Mutational analysis of a minibinder against a Frankiaceae von Willebrand factor type A protein

The binder covers a surface of helices and adjoining loops on a von Willebrand factor type A protein from Frankiaceae, where arginine, lysine and acidic side chains surround small nonpolar patches. The structures and the shifts in binding described here all come from computation, and none has been checked by experiment.

Target sequence: MPISLEKIEAQAPELLSLVKEARSRLSAQALDTARAKVALCVDHSGSMRALYVKGVVQRIAERALALATQFDDDGAIDVFIFDTGAVHAGELTLADYAGGIDRLRTGRRMGRTDYAAAMTLVREHFPADGLPVYVLFVTDGAPNSRTAARQELVTASQRNIFYKFLGVGEGPFDFLRRLDDLRGRPVDNAHFVEPDDIEALDDRQVFDLLLAEYPQWLDEARKAGLLT

Starting 78-residue binder: NPLEGLTPSERIERRRAPFVAIDLAVAAEDIAMLNDKELQDAIDFAQRRQPRNAYEDGILAILLAERERRIRAGTFHP

Predicted structure:
Amino acid sequence: MPISLEKIEAQAPELLSLVKEARSRLSAQALDTARAKVALCVDHSGSMRALYVKGVVQRIAERALALATQFDDDGAIDVFIFDTGAVHAGELTLADYAGGIDRLRTGRRMGRTDYAAAMTLVREHFPADGLPVYVLFVTDGAPNSRTAARQELVTASQRNIFYKFLGVGEGPFDFLRRLDDLRGRPVDNAHFVEPDDIEALDDRQVFDLLLAEYPQWLDEARKAGLLT
Amino acid sequence: NPLEGLTPSERIERRRAPFVAIDLAVAAEDIAMLNDKELQDAIDFAQRRQPRNAYEDGILAILLAERERRIRAGTFHP
């Protein structure tokens, strides 16, 4: 059951407009009764520092939370942070989300860009026989190991896991642009988007970006026997 | 009753205040590590955002304080 607009207004009124837009765009995609777990993977490399300070990562997390309130009755997102390694840093909820990205990264030094470590933690965290998992994967560059990242994406394609890769900052994004060349997958479990400036988009545009290809993946994953 | 007389919005802010303090401490460490161009860009970006919540106001205050520190030290060259 989605979290009601009345509960959003009571607990996090500044998110009400965002949640209303998420509901509108979900309805436009015939996803208004869809259920999912929402995970956020955030690149914590040194090049990301300005984006954290400017709140860009926090506002992306707020959009993921808005989707989660409509996909899941507990309305929380699982946050995974990756740099030289990766951790499941915890959850963000309506009660504690404001500034929560900074709280969840407390004590971590920014480092490299280990996609595969984060992707492995996601696959190990969520049950294969549970709800579909929507992963918003935020990065400003290429993985440390392209081979390891490709292998994890291929492994995850046999699971109930969808990856939305969101390119922020300066890139480079050549690895992510070529994900459709990746063979050996029963379903295409990934979609890459690279808006010129995500902060310049209105909420409708952001949710249309985030939801693109997800209904198609749901259909293909169901046909492949990966869901329920 | 310390919550008596608070609007719903004020009650939410009271509940969140401890988290905001922790969150701002983490941000201050990163702000100190920005180069001068990044610092000025973050200030310009934060000043354009309206309205700002208490966390965002805190971020802007820390950004401005760090710029002032660098100016007084003679090291600010964006």

The binder's first helix supplies much of the interface, running from target P13 and E14, past target R103 and R105, to target R49 and V53. Its second helix meets target K54, and its third reaches target G99 and D102. Each step mutates the baseline, meaning the best binder so far.

Step 1, D41N/Y55A/L63P, is predicted to bind much more weakly than the start. The variant has no reliable placement on the target. The mutations remove the charge that pairs binder D41 with target K54, and the tyrosine that rests on target G99 and hydrogen bonds to target D102. Proline may also distort the third helix, so the cause cannot be singled out.

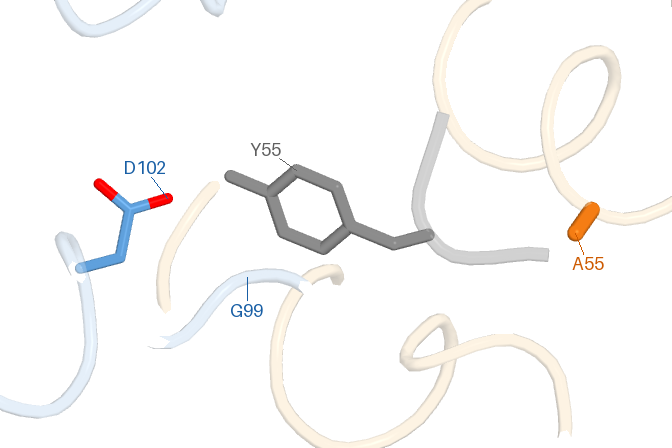
Y55A is overlaid on the baseline pose, with the old side chain gray, the new one orange and target G99 and D102 blue. Only one of the repeated predictions is pictured each time, with dashes for its possible hydrogen bonds; the discussion ignores those that don't recur across predictions.

Step 2, I12K/R16I, is predicted to bind much more tightly and becomes the baseline. Binder position 12 gives up its packing against target Q11 and P13. Position 16 loses a hydrogen bond to the target Q11 backbone, a salt bridge to target E14 and contact with target Y97, and now only grazes Q11. The binder shifts and sheds further contacts, leaving the gain unexplained.

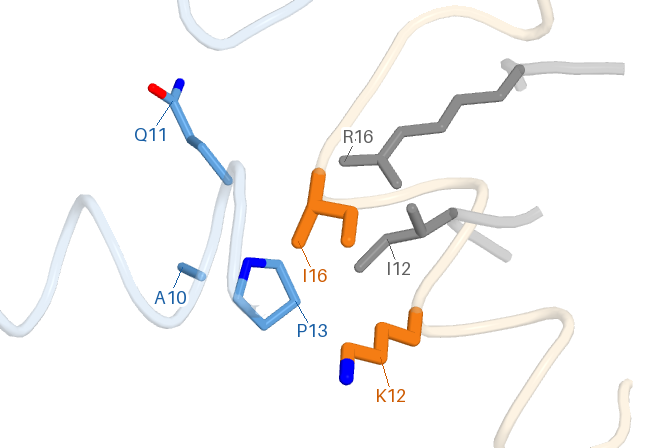
I12K and R16I appear near target A10, Q11 and P13, with the old binder overlaid on the new pose.

In step 3, K12E/I16R/M33E gives much weaker predicted binding. The binder shifts, with R16 against target A98, E33 still against target R49 and position 12 still without a steady partner. The contacts offer no clear cause, although replacing methionine with a charged group may make packing at position 33 less favorable.

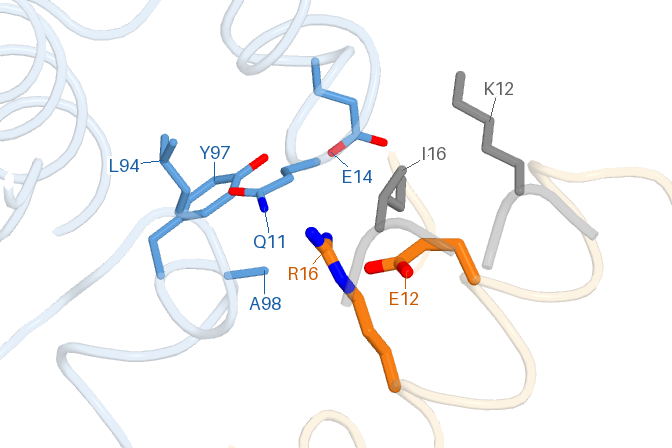
I16R and K12E appear near target Q11, E14 and A98, with the old binder overlaid on the new pose.

Step 4 makes I16R alone, and predicted binding is essentially unchanged. The arginine only brushes target E9 and P13, much as isoleucine brushes target Q11. This suggests that one or both glutamates account for the loss in step 3. The baseline keeps I16.

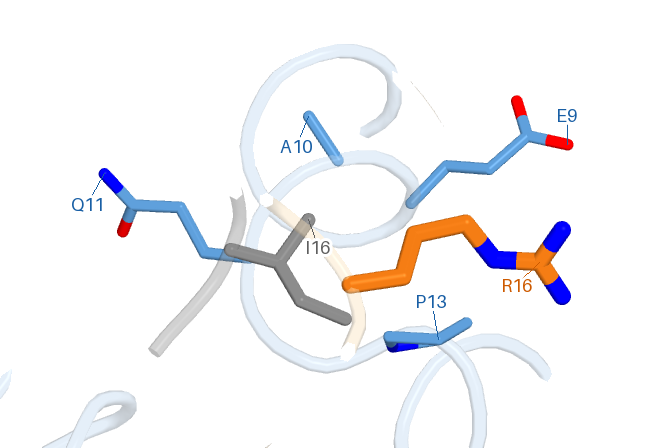
I16R is shown with target E9, A10, Q11 and P13.

Step 5, I16R/V26T, is predicted to bind about as tightly as the baseline and is not retained. Binder V26 lies against target D102, R105 and T106. In a shifted pose, the similarly shaped threonine keeps the R105 contact and hydrogen bonds to T106, while binder R16 pairs with target E91. These polar bonds may only repay the cost of displacing water.

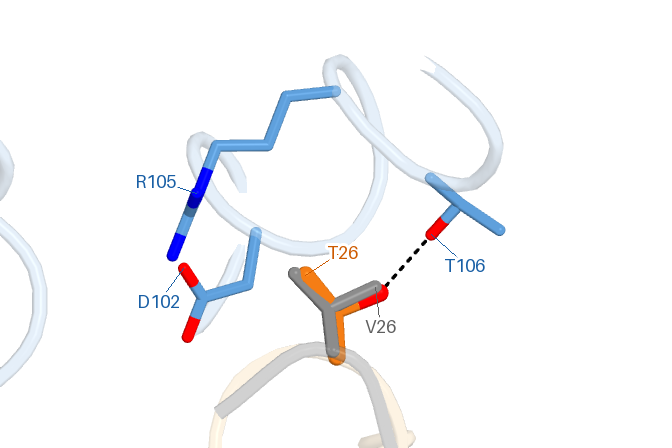
V26T is shown with target D102, R105 and T106.

With L34F/F45W/L63S, step 6 is predicted to bind far more weakly. Binder F34 touches target R49, A50 and V53 as leucine does, W45 keeps target K54 but loses E199, and S63 loses a marginal contact with target V53. The binder moves, drawing its V26 away from target R105 and T106. The larger rings may displace it, or serine may loosen its fold.

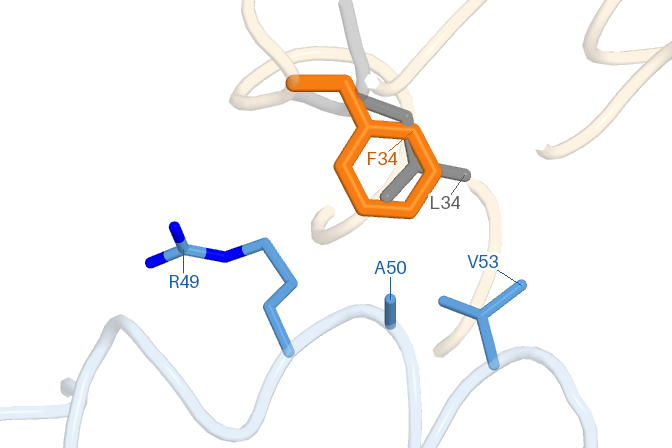
L34F is shown with target R49, A50 and V53.

Step 7, F45V, leaves predicted binding about the same, and the baseline stands. On the second helix, valine still meets target K54 but no longer reaches target E199, and the shifted binder loses the salt bridge from its E56 to target R59. Neither the ring nor that bridge appears essential.

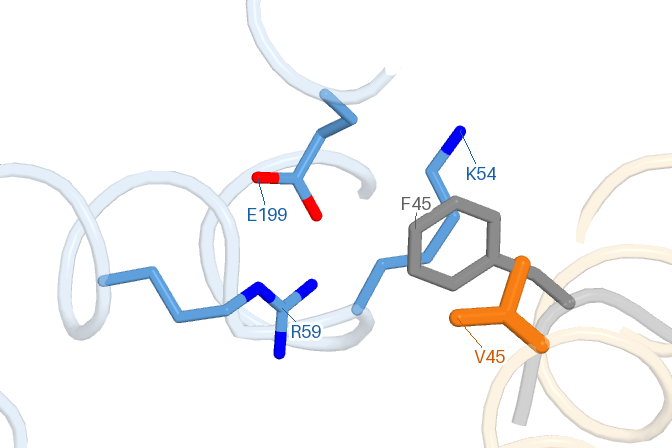
F45V is shown with target K54, R59 and E199.

Step 8, P18I/L34W/F45D, is predicted to bind much more weakly. No dependable pose emerges. Tryptophan may be too large for the patch that binder L34 covers at target R49, A50 and V53, but the variant also replaces a proline in the first helix and puts a charge where a ring meets target K54 and E199.

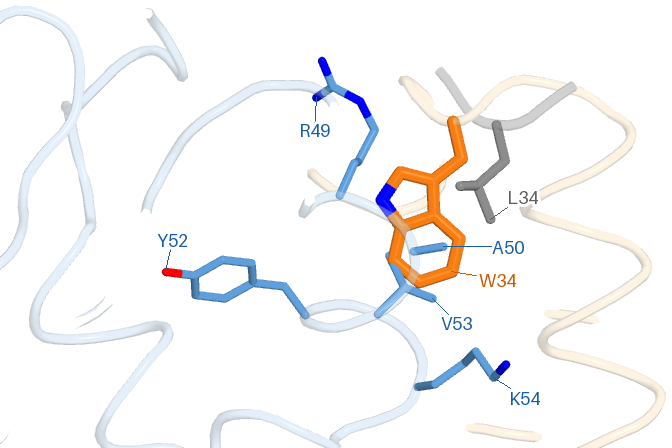
L34W is overlaid on the baseline pose near target R49, A50 and V53.

In step 9, P18L alone yields far weaker predicted binding. The binder cannot be placed with confidence, although its P18 makes only glancing contact with target A95. So small a contact does not explain the loss, and the proline may instead set the shape of the first helix.

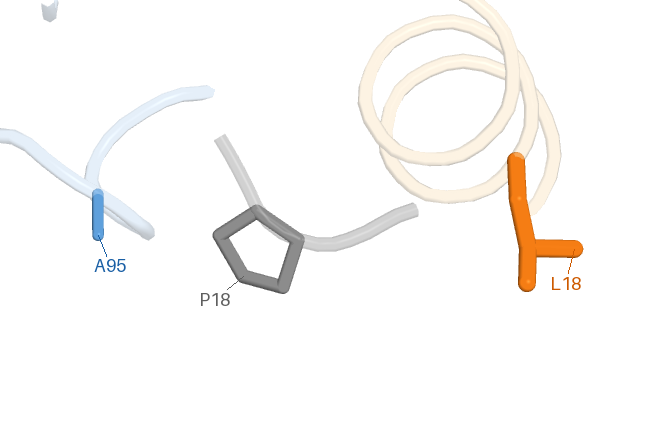
P18L is overlaid on the baseline pose beside target A95.

Step 10, D23A, is predicted to bind more tightly and is carried forward. Binder D23, in the first helix, pairs with target R103 at the start but has no steady partner in the baseline. Alanine settles against target G99, plausibly because a small, uncharged group can approach the backbone without the cost of burying a carboxylate. As the pose adjusts, binder K12 forms a salt bridge with target E14, binder R15 hydrogen bonds to the target A95 backbone, and binder F19 regains target R103.

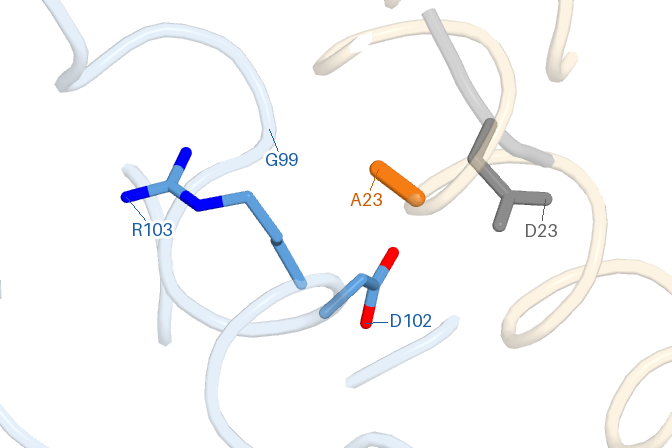
D23A is shown with target G99, D102 and R103.

Step 11, R15L/M33W/A42L, is predicted to bind much more weakly than this new baseline. Its pose is uncertain. Leucine cannot make the side-chain hydrogen bond from binder R15 to target A95, and the other mutations add bulk at target R49 and beside target V53 and K54. Crowding is plausible, but no mutation is isolated.

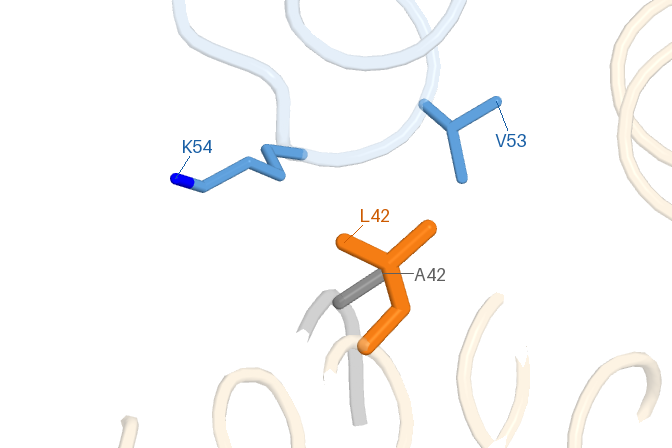
A42L is shown with target V53 and K54.

Step 12 applies I16R with A23 now present, and predicted binding holds level. Where isoleucine skims target A95, arginine hydrogen bonds to the backbone of target Q11 and L94 and pairs with target E14. However, binder K12 trades E14 for target A10 and Q11, and binder R15 loses its hydrogen bond. The exchanges seem to cancel, and I16 stays.

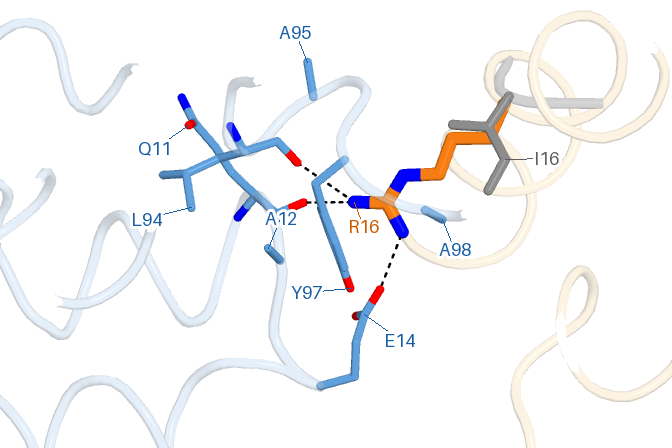
I16R is shown with target Q11, E14, L94 and A95.

Step 13, F45Q, makes no appreciable difference to predicted binding and is not kept. Like valine, glutamine maintains contact with target K54 and gives up target E199, suggesting that quite different uncharged side chains can serve here.

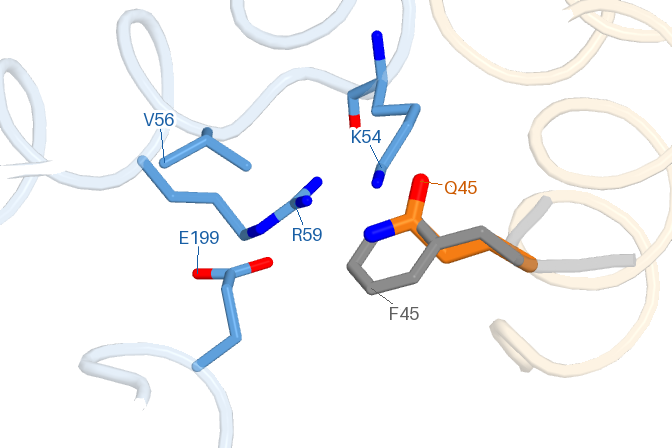
F45Q is shown with target K54, R59 and E199.

For I31N/R49Q, step 14, predicted binding is much weaker. The variant finds no convincing pose. Binder R49 lies against target R59, so glutamine should relieve a repulsion, though it may also sacrifice packing. Asparagine at binder position 31 puts a polar amide where isoleucine covers the nonpolar target V53. Either mutation could be responsible.

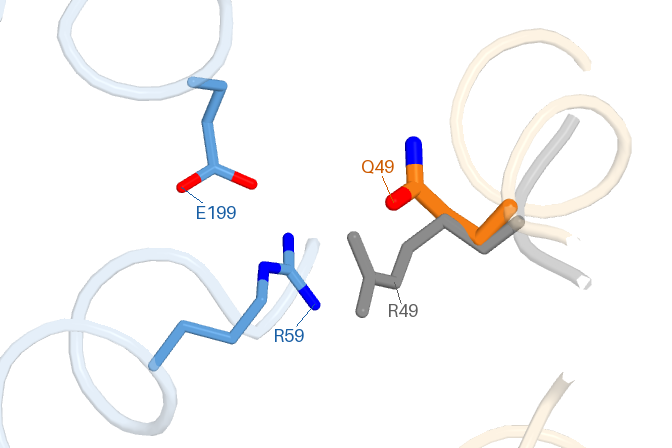
Binder R49Q is shown with target R59 and E199.

Step 15, K12H/I22F/L34E, is predicted to bind far more weakly. The binder adopts a different pose, with H12 moving from target E14 to the Q158 backbone and F22 from target R103 to G184. Binder E34 leaves the patch around target V53 for target T147 and R150. A carboxylate probably suits the original patch poorly, although the other mutations may contribute.

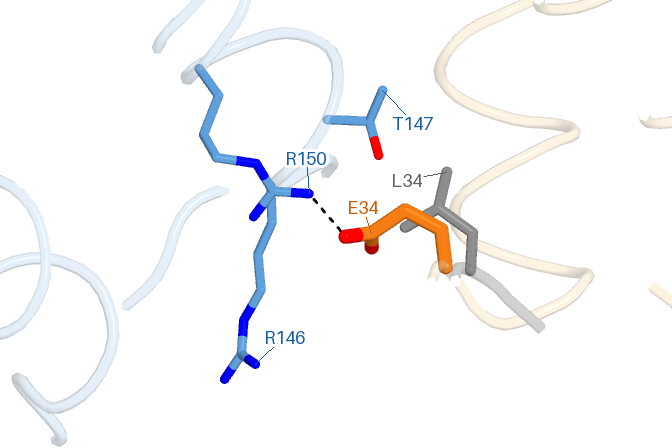
L34E appears near target R146, T147 and R150, with the old binder overlaid on the new pose.

Step 16, K12N/R15D, roughly matches the baseline in predicted binding and is set aside. Binder position 12 exchanges its salt bridge to target E14 for contact with target P13, and position 15 loses its hydrogen bond to target A95. Binder E13 also comes near the like charge of target E14. Charge pairing at this end of the helix appears to add little.

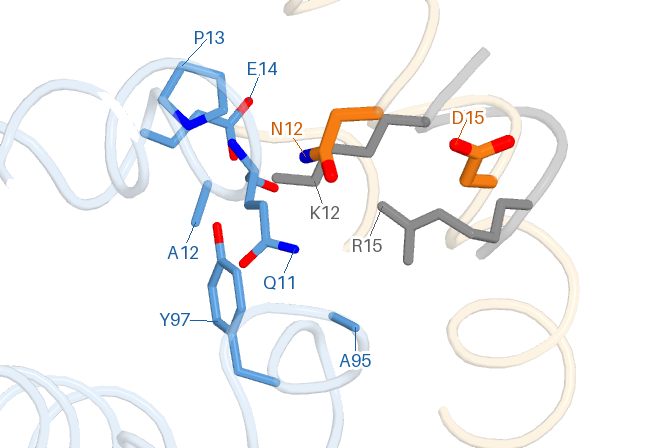
K12N and R15D are shown with target P13, E14 and A95.

Step 17, K12I/I16R/V26T, is predicted to bind more tightly and becomes the baseline. Binder I12 rests on target P13, while binder R16 takes over the salt bridge to target E14, hydrogen bonds to the target Q11 backbone and contacts target A98. Binder T26 keeps valine's packing and adds a hydrogen bond to target T106. I16R and I16R/V26T are neutral in earlier steps, so the gain may depend on the combination or on having A23.

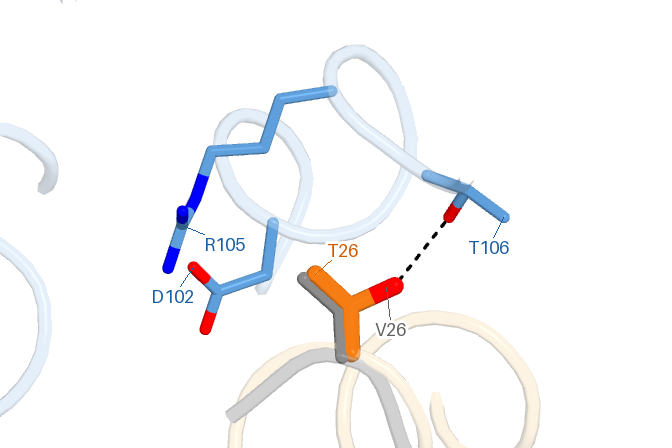
V26T is shown beside target D102, R105 and T106.

Step 18, F19L, is predicted to bind about equally well, and the baseline keeps F19. Leucine lies against target D96 and R103 just as phenylalanine does, which suggests that this first-helix position has no particular need for an aromatic ring.

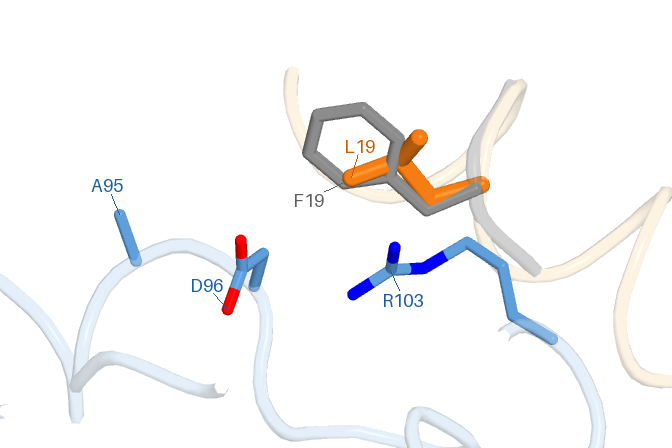
F19L is shown with target A95, D96 and R103.

The best design is that of step 17, which is predicted to bind much more tightly than the start. Because positions 12 and 16 return to their starting residues, it differs only by D23A/V26T.

Final sequence: NPLEGLTPSERIERRRAPFVAIALATAAEDIAMLNDKELQDAIDFAQRRQPRNAYEDGILAILLAERERRIRAGTFHP

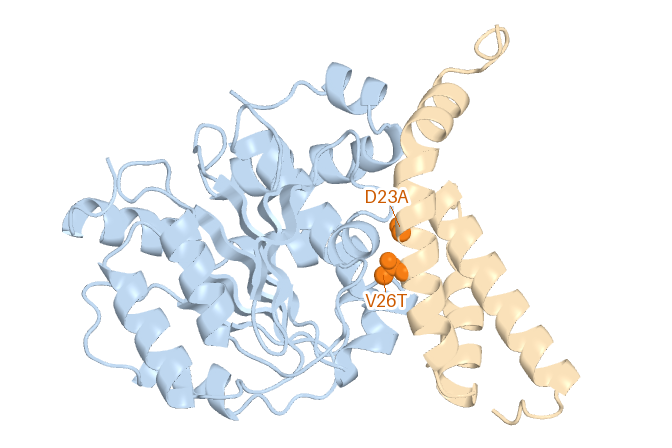
The final complex shows the target in pale blue and the binder in pale orange, with side chains that differ from the start as orange spheres.

For this target, the predictions favor a first helix that fits closely along target G99 to T106. A small, uncharged residue at binder position 23 has the most direct support, and position 26 suits valine or threonine, the latter able to bond to target T106. In the modelled interface, binder I31, M33 and L34 give nonpolar cover to target R49, A50 and V53. Binder D30 pairs with target R49 and R105, binder D41 pairs with target K54, and binder Y55 bonds to target D102, although none of these residues is tested alone.

Binder position 19 accepts phenylalanine or leucine, position 45 accepts phenylalanine, valine or glutamine, and preferences at positions 12 and 16 depend on context. The predictions favor keeping binder P18. Less certainly, because the evidence comes from combined mutations, they argue against bulkier or acidic residues at positions 33 and 34, a polar residue at 31, and proline or serine at 63.